Swaps in an antibody Fv against a Paenibacillus carrier domain-containing protein

The target is a carrier domain-containing protein from an unclassified Paenibacillus: MTRDYIYEAIVQMITGHMNLPIAPETIAEELPLGDAGLALDSIQIIELAARIESQLGVKLSDSELLDIGGYTLGELLDTLQRRSEAV

The starting Fv, numbered sequentially along each chain: VH: EVQLLESGGGVVQPGGSLRLSCAASGFTYSIPRMNWVRQAPGRGLEWVSAIWGRFGTTYYADSVKGRFTISRDNSKNTLYLQMNSLRAEDTAVYYCAKYKGRRGGRYTANGIAYWGQGTLVTVSS VL: DIVMTQSPLSLPVTPGEPASISCRSSQSLLLGKGNTFLDWYLQKPGQSPQLLIYLVSKRASGVPDRFSGSGSGTDFTLKISRVEAEDVGVYYCMQGLQAPRTFGQGTRLEIK

In silico complex, binder last:
């Protein structure tokens, strides 16, 4: 999967499927997913992780889920791209 | 360079329909993040509608919801606005507009950096 | 919808003097502890709008440094340190935090 495809899928998950009232143009790579950036709470992060697994086929580990709020979107994109390309 | 050119404006009676087009060029990816903004004569700017991403998530102002439909044809790099049940208050110059999207290869927050020259829609009996 | 309110609506200015335009939003434009989504646009007579400032204070490409933006939360200001004749037009603030995106009513800057 391309990085662009992953980015657009995640933005659609956040602003569309999860129906968060933020415009897609607010979702920038340098921002953490949690309260320091995009302001996703723990329930929303869990929902996002479930949608990533369902739509992109990538399962995040329990330790990744605990830390994901501090990840920037850019770090998440890089991780997902690497795992989608690994055998 | 990014270029946006609107067309399809004209005079139409109340209750009528009109379809606007916006031809886009000058970016590597097709037009996944596009907006319509309008301006009634002598009035301020009003955001109307947007379509975002390859999955086509759409957004509408309450004033046009149920009457206007935004769409695109990525193979033609063209954005559309189908306007039905037109009213006198829909009279405006309609602009096609785009956020920058990427800066230095990264998705960053931006403003609406690219604007077309506009096309006039007049709703009059 | 987030309501954007500008003042003044009309701003006559003598060339070479400073100008200041205020914009207030009905709710905070800050997302989390990150970015604040307030833009400024200028529409010169007979032209399409152009982006001046985004994220409160960041100048768009090609915008002179006499334009500056500031503010936080719900209160924002655009300043022109020394008005020039080419600055004539209508200035709009816009919130980019939520759909529908919304503009202020505009401030008409004129040379007196």
């Amino acid at each position: 999967m391309t990085r662009d495809y992953i980015y657009e899928a995640i933005v659609q998950m956040i602003t569309g499927h999860m129906n968060l009232p933020i415009a897609p143009e607010t979702i920038a790579e340098e921002l953490p997913l949690g309260d320091a950036g995009l302001a996703l709470d723990s329930i929303q992060i869990i929902e996002l992780a479930a949608r990533i697994e369902s739509q992109l086929g990538v399962k995040l580990s329990d330790s990744e889920l605990l830390d994901i709020g501090g990840y920037t979107l850019g770090e998440l994109l890089d991780t997902l791209q690497r795992r989608s390309e690994a055998v | 360079e990014v270029q946006l050119l609107e067309s399809g404006g004209g005079v139409v009676q109340p209750g009528g329909s009109l379809r606007l087009s916006c031809a886009a060029s000058g970016f590597t990816y097709s037009i996944p993040r596009m907006n319509w903004v309008r301006q009634a004569p002598g009035r301020g700017l009003e955001w109307v509608s947007a379509i975002w991403g390859r999955f086509g998530t759409t957004y509408y102002a309450d004033s046009v919801k149920g009457r206007f439909t935004i769409s695109r044809d990525n193979s033609k790099n063209t954005l559309y606005l189908q306007m039905n049940s037109l009213r006198a208050e829909d009279t405006a110059v309609y602009y096609c507009a785009k956020y920058k999207g990427r800066r230095g290869g990264r998705y960053t927050a931006n403003g609406i950096a690219y604007w077309g020259q506009g096309t006039l829609v007049t709703v009059s009996s | 919808d987030i309501v954007m309110t500008q003042s003044p609506l009309s701003l006559p200015v003598t060339p070479g003097e400073p100008a200041s335009i205020s914009c207030r939003s009905s709710q905070s434009l800050l997302l989390g502890k990150g970015n604040t989504f307030l833009d400024w646009y200028l529409q010169k007579p007979g032209q399409s709008p152009q982006l001046l400032i985004y994220l409160v204070s960041k100048r768009a490409s090609g915008v002179p440094d006499r334009f500056s933006g500031s503010g936080s939360g719900t209160d924002f200001t655009l300043k022109i340190s020394r008005v020039e004749a080419e600055d004539v037009g209508v200035y709009y603030c816009m919130q980019g935090l939520q759909a529908p995106r919304t503009f202020g009513q505009g401030t008409r800057l004129e040379i007196k």

Every structure and outcome here is a model's prediction, not an experimental finding.

1. Is the VL Asn35Tyr mutant predicted to bind worse than the starting design? No, far better, and it becomes the baseline. In CDR-L1, asparagine only grazes target Glu30 and Leu31. Tyrosine packs against both and hydrogen-bonds to the Glu30 backbone, so its longer reach and broad ring probably fill space that asparagine leaves open.

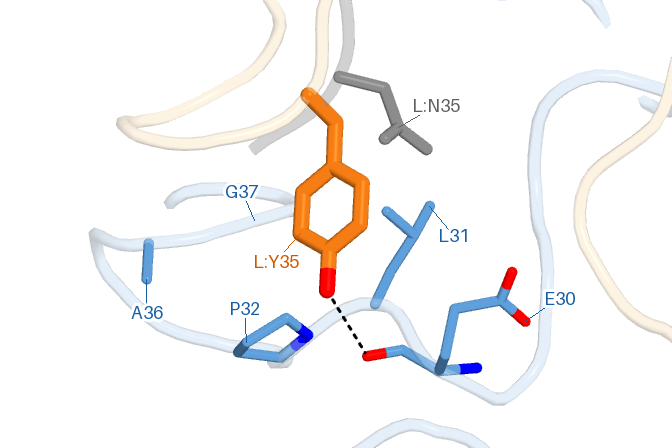
VL Asn35Tyr near target Glu30 and Leu31, with the old side chain gray, the new one orange and target residues blue. Dashes in these pictures mark polar contacts in a single prediction; the text counts only contacts that most of the models share.

2. What happens to predicted binding with VH Trp52Leu + VH Gly53Asp + VL Leu97Phe? It falls sharply. In the baseline's CDR-H2, Trp52 covers target Tyr7, Val11, Pro24 and Glu25, and Gly53 lies near target Glu8; in CDR-L3, Leu97 makes a backbone bond with target Ala23. The mutant cannot be placed reliably, but shrinking the tryptophan and setting an acid near Glu8 are both plausible costs.

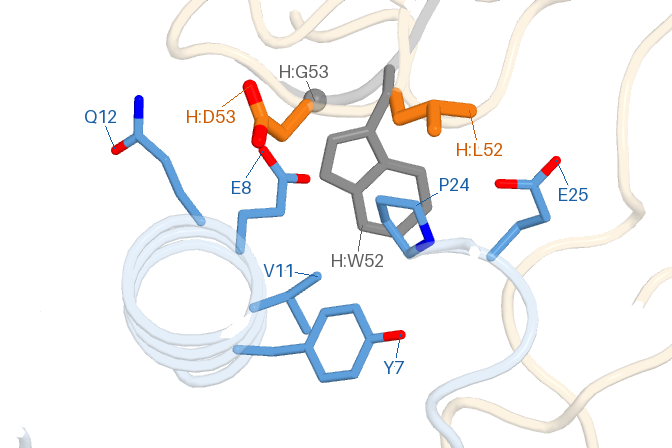
VH Trp52Leu + VH Gly53Asp with target Tyr7, Glu8, Val11 and Pro24.

3. Does VH Arg54Trp + VL Gly32Lys + VL Tyr35Leu + VL Gln98Met leave the target more firmly bound? No, far less firmly in the prediction. In the baseline, VH Arg54 lies against target Tyr5, VL Gly32 bonds to the backbone of target Gly37, and VL Gln98 skims target Pro21 and Ala23. Losing the helpful VL Tyr35 ring may contribute, though the mutant's structure is too uncertain to show its contacts.

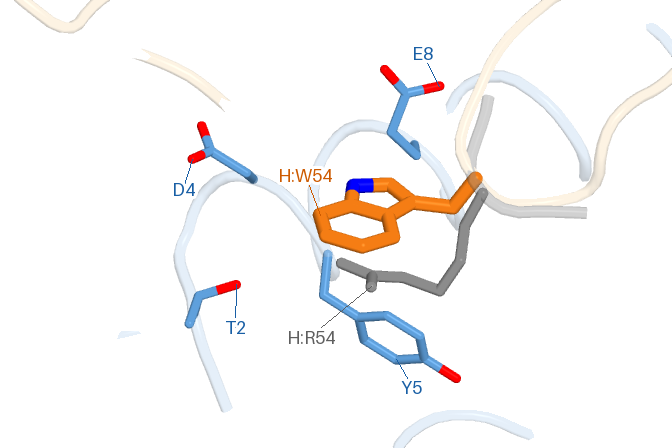
VH Arg54Trp beside target Asp4, Tyr5 and Glu8.

4. Is VH Met34Asp + VH Arg54Gly + VH Phe55Tyr + VL Ala99Tyr predicted to be beneficial, detrimental or neutral? Beneficial, and all four swaps enter the baseline. In CDR-L3, where alanine hardly reaches target Ala23, VL Tyr99 lies along Ala23, Pro24 and Glu25 and hydrogen-bonds to Glu25. VH Gly54 gives up target Tyr5 but keeps a backbone bond to Glu8, VH Tyr55 adds another, and VH Asp34 just brushes target Glu25. The new VL ring is an appealing explanation, but no swap is tested alone.

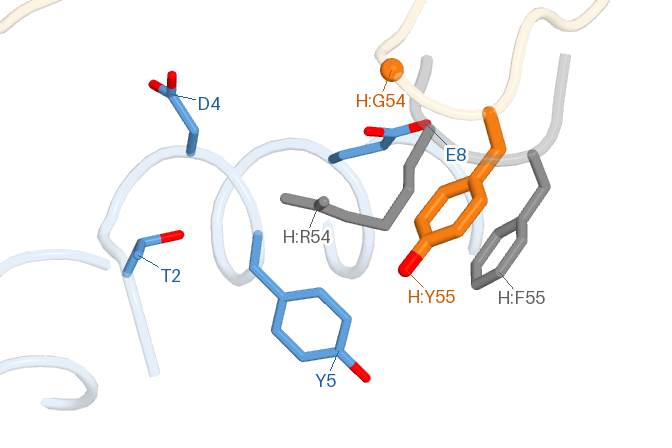
VH Arg54Gly + VH Phe55Tyr beside target Tyr5 and Glu8.

5. Would VH Ile31Pro + VH Arg106Tyr + VL Lys33Pro strengthen the grip? No, the modelled grip weakens. In CDR-H1, proline keeps isoleucine's contact with target Glu8 but not Asp4 or Tyr7. In CDR-H3, tyrosine forfeits arginine's salt bridges to target Glu29 and Asp78. VL Pro33 rests on target Ala36 but lacks the charge and backbone NH of lysine, which bonds to target Asp35. Any of these losses could matter.

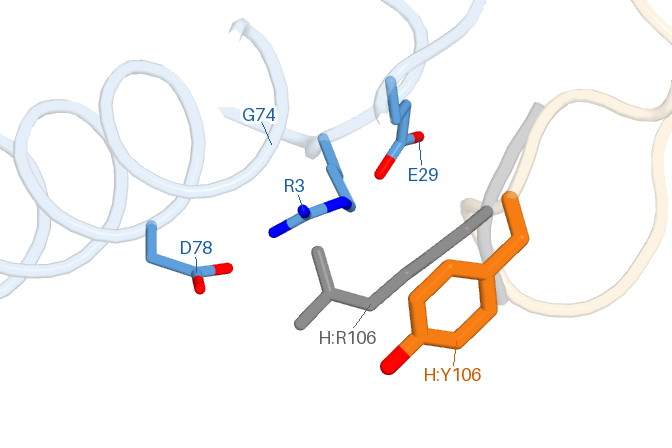
VH Arg106Tyr among target Arg3, Glu29 and Asp78.

6. Is VH Asn35Lys + VH Tyr99Asn + VH Tyr107Arg + VL Arg101Thr predicted to strengthen or weaken binding? To weaken it. In CDR-H3, Tyr107 packs against target Asp4 and Tyr7 and hydrogen-bonds to Asp4 and Glu29, whereas arginine merely skirts Ala28 and Glu30. At target Glu25, VH Lys35 turns a hydrogen bond into a salt bridge, but the VL Arg101 bridge and VH Tyr99 packing disappear. The added charges seem a poor exchange for the rings.

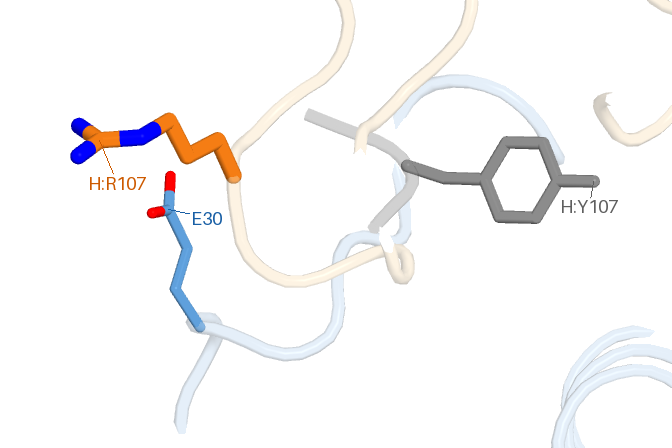
VH Tyr107Arg near target Glu30, with the old binder overlaid on the new pose.

7. Is VL Arg101Phe expected to bind worse than the baseline? No, they are comparable, and arginine stays. This CDR-L3 swap trades a salt bridge to target Glu25 and a hydrogen bond to Thr26 for packing against Ala23 and Glu25. The bridge appears replaceable, at least when a ring supplies other contact.

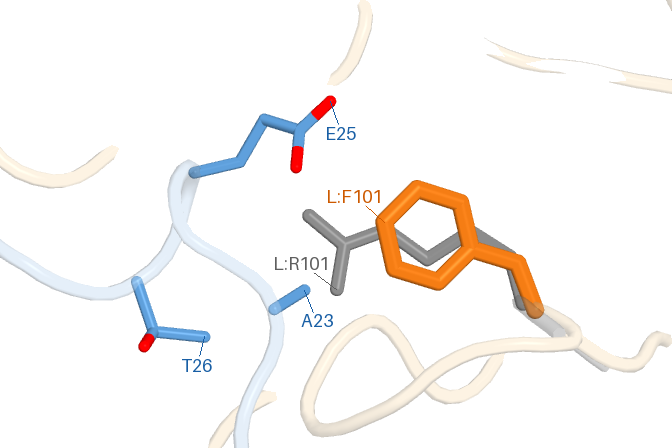
VL Arg101Phe with target Ala23, Glu25 and Thr26.

8. If VH Tyr55Ile + VH Arg106Tyr + VL Lys33Pro goes in, what happens to binding? It is predicted to decrease. VH Ile55 keeps the backbone bond to target Glu8, and VH Tyr106 rests against target Glu29, but the salt bridges to Glu29, Asp78 and Asp35 are gone. Mutant 5 shares the last two swaps, which suggests that one or both are costly on this acidic surface.

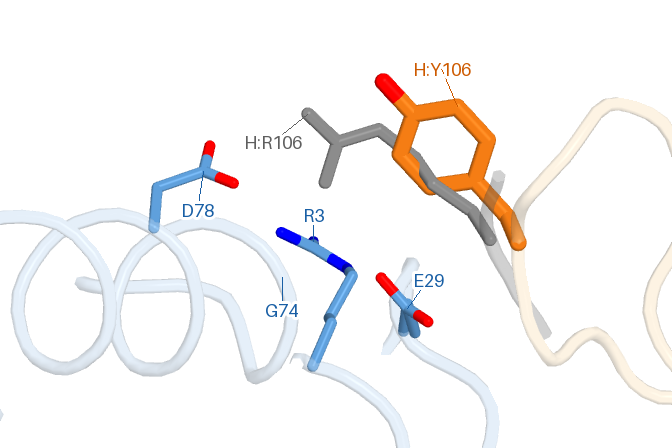
VH Arg106Tyr with target Arg3, Glu29, Gly74 and Asp78.

9. Is the target held more firmly with VH Tyr107Lys + VL Tyr35Ile + VL Leu97Tyr? No, less firmly, by prediction. VH Lys107 loses tyrosine's hold on target Asp4, Tyr7 and Glu29, and VL Ile35 loses target Glu30, Leu31 and Pro32. VL Tyr97 keeps its backbone bond to target Ala23 and adds packing against Ile22, apparently too little to repay the loss of both tyrosines.

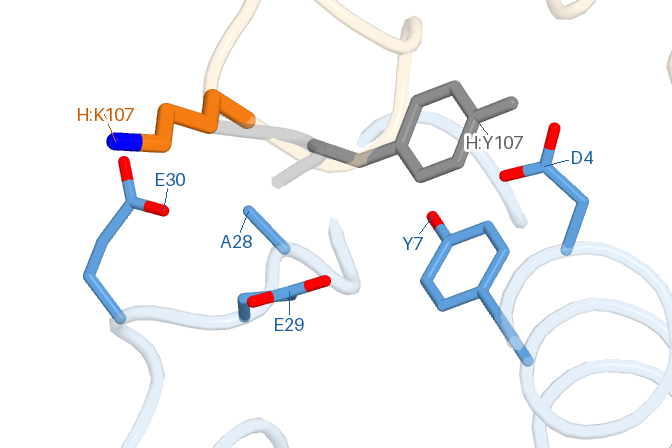
VH Tyr107Lys near target Asp4, Tyr7 and Glu29.

10. Which word fits VH Tyr55Phe + VH Thr57Met + VH Ala109Pro: beneficial, detrimental or neutral? Neutral for predicted binding, so the baseline stands. In CDR-H2, Phe55 exchanges a backbone bond to target Glu8 for packing along Tyr5, Glu8, Ala9 and Gln12, and Met57 exchanges a hydrogen bond to target Gln12 for contact with Gln12 and Pro24. In CDR-H3, Pro109 meets target Ala28 but drops a backbone bond to Glu30. Gains and losses may cancel.

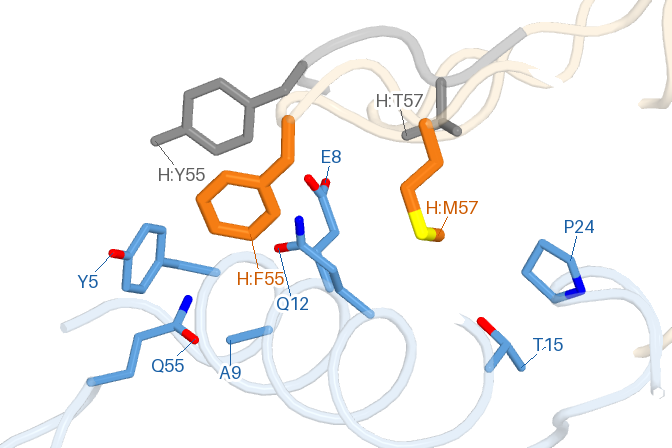
VH Tyr55Phe + VH Thr57Met with target Tyr5, Glu8, Gln12 and Pro24.

11. Would VH Tyr55Phe alone tighten the grip? No, computed binding stays roughly where it is, and the swap is not kept. Phenylalanine retains the backbone bond to target Glu8 and settles against Tyr5 and Glu8. The hydroxyl seems dispensable, and the extra packing brings no clear gain by itself.

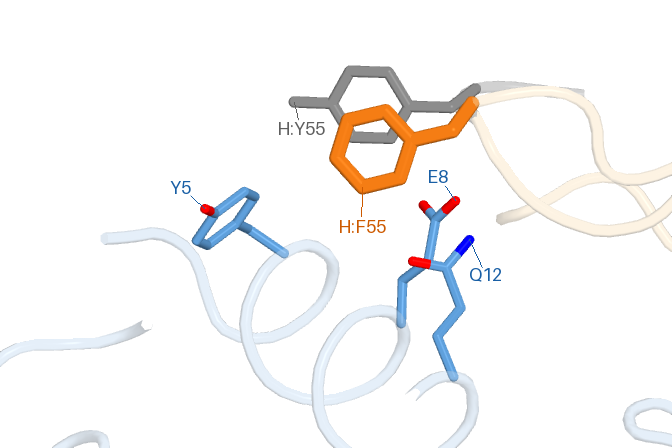
VH Tyr55Phe beside target Tyr5, Glu8 and Gln12.

12. Is VH Ile31Val + VH Gly54Ser + VL Gly32Glu predicted to strengthen or weaken binding? To weaken it. VH Val31 keeps isoleucine's contacts, and VH Ser54 adds a hydrogen bond to target Glu8. VL Glu32 touches target Ala39 instead of bonding to the Gly37 backbone, and neighbouring VL Lys33 loses its backbone bond to target Asp35. A disturbed CDR-L1 is a likely cause, though not an isolated one.

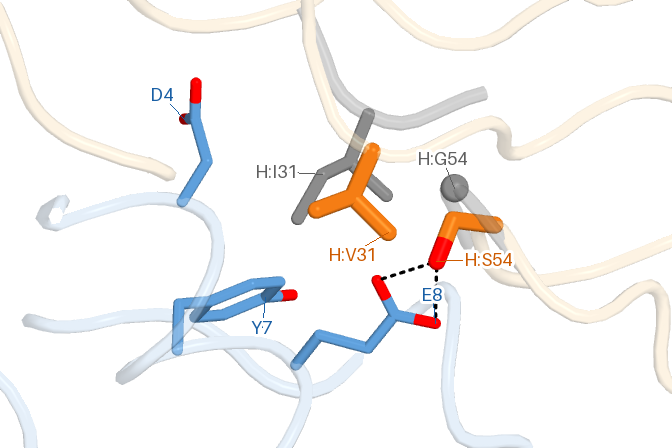
VH Ile31Val + VH Gly54Ser with target Asp4, Tyr7 and Glu8.

13. Is VH Tyr55Phe + VH Thr57Met + VL Gly32Ala worse at binding than the baseline? No, it is predicted to be better, and all three swaps carry forward. VH Phe55 adds packing against target Tyr5, Glu8 and Gln12, while VH Met57 spans target Gln12 and Pro24 in place of threonine's hydrogen bond. VL Ala32 leans on target Gly37 instead of bonding to it. Mutant 10 shares the VH pair, so the alanine may help, or VH Pro109 may mask a gain there.

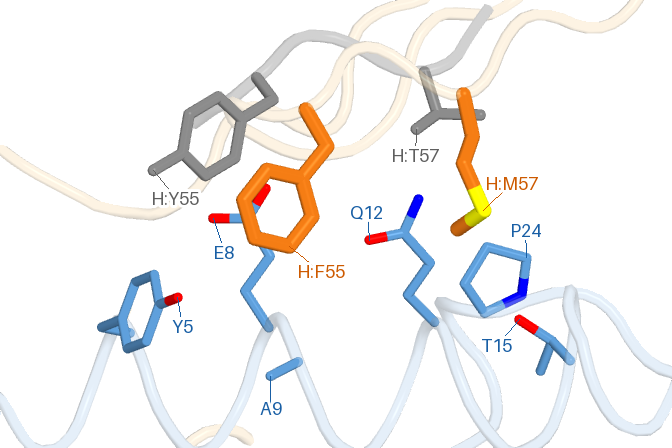
VH Tyr55Phe + VH Thr57Met near target Tyr5, Glu8, Gln12 and Pro24.

14. What does VH Gly54Thr + VL Tyr35Asn + VL Tyr99Val do to binding? Predicted binding decreases. VH Thr54 adds a hydrogen bond to target Glu8, but VL Asn35 loses target Leu31, and VL Val99 keeps target Ala23 while giving up Pro24 and Glu25. The smaller VL side chains probably leave too much surface uncovered.

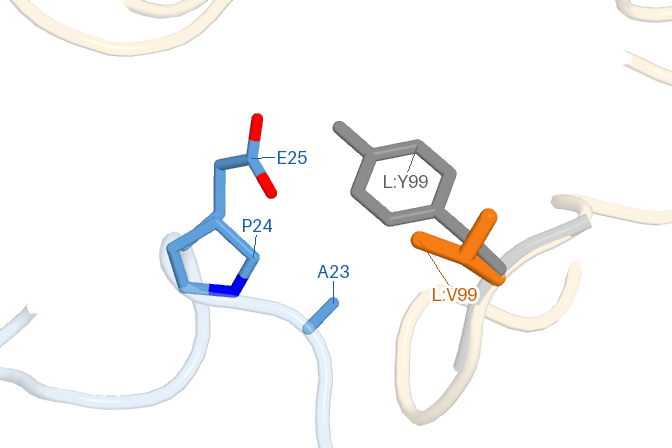
VL Tyr99Val beside target Ala23, Pro24 and Glu25.

15. Does VH Phe55Ile + VH Met57Thr + VH Arg106Tyr + VH Tyr107Pro hold the target more firmly than the baseline does? No, far less firmly in the model. VH Ile55 and Tyr106 make only glancing contact, and VH Thr57 goes back from packing to a hydrogen bond with target Gln12. VH Pro107 loses target Asp4, Tyr7 and Glu29. Having neither an aromatic ring nor a backbone NH, proline looks ill suited there, though the blame may be shared.

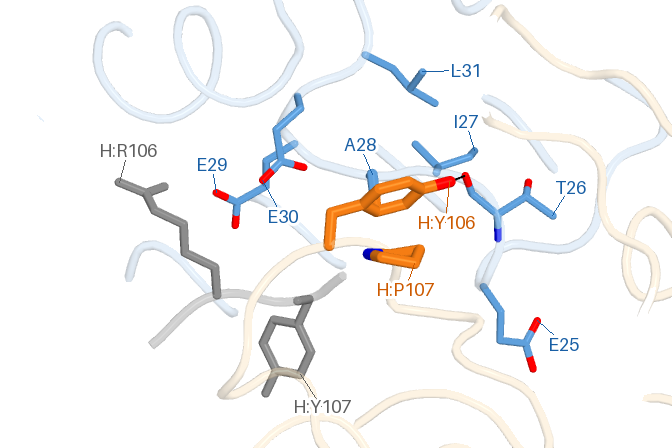
VH Arg106Tyr + VH Tyr107Pro near target Ala28, Glu29 and Glu30, with the old binder overlaid on the new pose.

16. Is VL Tyr35Asn alone beneficial, detrimental or neutral? Detrimental to predicted binding. Tyrosine rests against target Leu31, while asparagine scarcely reaches Glu30. This reverses mutant 1, and because the current baseline shows no steady bond from this tyrosine to target Glu30, the ring's packing seems valuable in itself.

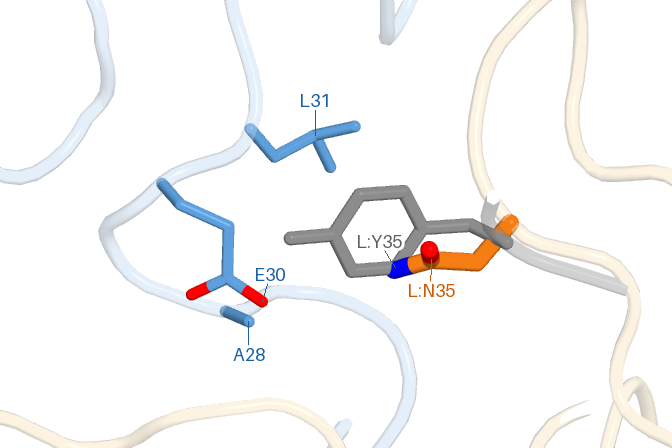
VL Tyr35Asn with target Ala28, Glu30 and Leu31.

17. Would VH Thr108Glu strengthen the grip? No, predicted binding is about the same, and threonine stays. In CDR-H3, threonine lies against target Glu30, and glutamate puts a like charge close to it. Repulsion might be expected, and the contacts do not clearly explain the tolerance.

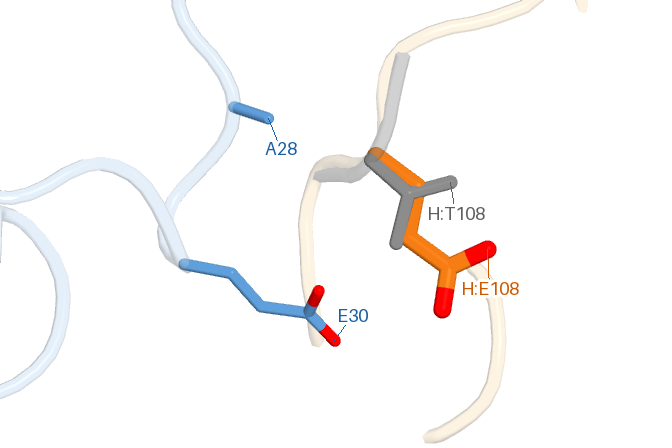
VH Thr108Glu beside target Ala28 and Glu30.

18. Is VL Leu31Gly predicted to strengthen or weaken binding? To weaken it greatly. This CDR-L1 leucine packs against target Ile22, while glycine makes no lasting contact. The bonds from VL Leu97 and Gln98 to the target backbone at Ala23 and Pro21 also vanish, suggesting that leucine both supplies hydrophobic contact and steadies neighbouring CDR-L3.

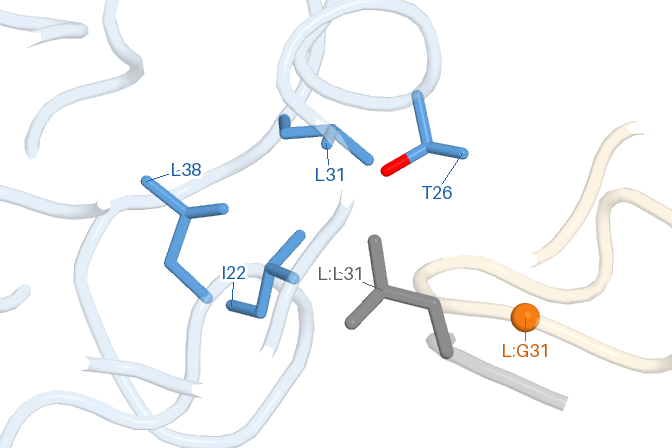
VL Leu31Gly among target Ile22, Thr26, Leu31 and Leu38.

The best design overall is mutant 13, predicted to bind far better than the start. It carries VH Met34Asp + VH Arg54Gly + VH Thr57Met + VL Gly32Ala + VL Asn35Tyr + VL Ala99Tyr, with VH position 55 back at its original phenylalanine.

Its sequence: VH: EVQLLESGGGVVQPGGSLRLSCAASGFTYSIPRDNWVRQAPGRGLEWVSAIWGGFGMTYYADSVKGRFTISRDNSKNTLYLQMNSLRAEDTAVYYCAKYKGRRGGRYTANGIAYWGQGTLVTVSS VL: DIVMTQSPLSLPVTPGEPASISCRSSQSLLLAKGYTFLDWYLQKPGQSPQLLIYLVSKRASGVPDRFSGSGSGTDFTLKISRVEAEDVGVYYCMQGLQYPRTFGQGTRLEIK

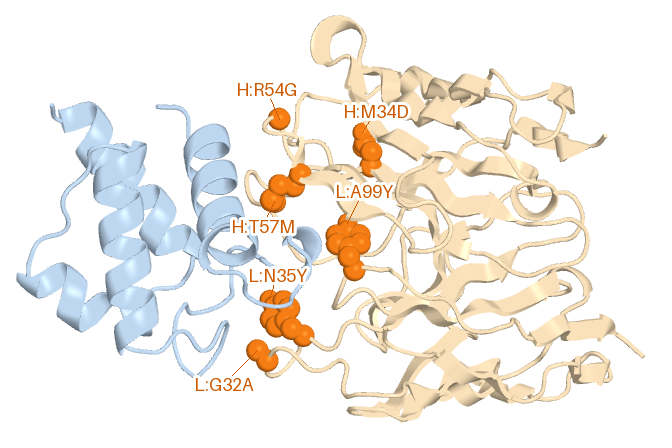
The final complex, with the target pale blue, the binder pale orange and side chains that differ from the start as orange spheres.

What does this target want from a binder? The predictions favor large aromatic and hydrophobic side chains, even though much of the site is acidic. The clearest cases, each tested by a single swap, are VL Tyr35 against target Leu31 and VL Leu31 against target Ile22. Combined swaps give less direct support to VH Trp52 over target Tyr7, Val11 and Pro24, VH Tyr107 at target Asp4, Tyr7 and Glu29, and VL Tyr99 along target Ala23 to Glu25. VH Phe55, VH Met57 and VL Ala32 are favored as a group.

The predictions disfavor shrinking those anchors, and mutants that replace VH Tyr107 with a charged residue or proline fare worse. So do those with a long, charged side chain at VL position 32, or without both VH Arg106 and VL Lys33, although other swaps always accompany these. There is more freedom at VH position 55, which accepts tyrosine or phenylalanine, at VH position 108, which tolerates glutamate, and at VL position 101, where a ring can stand in for the salt bridge.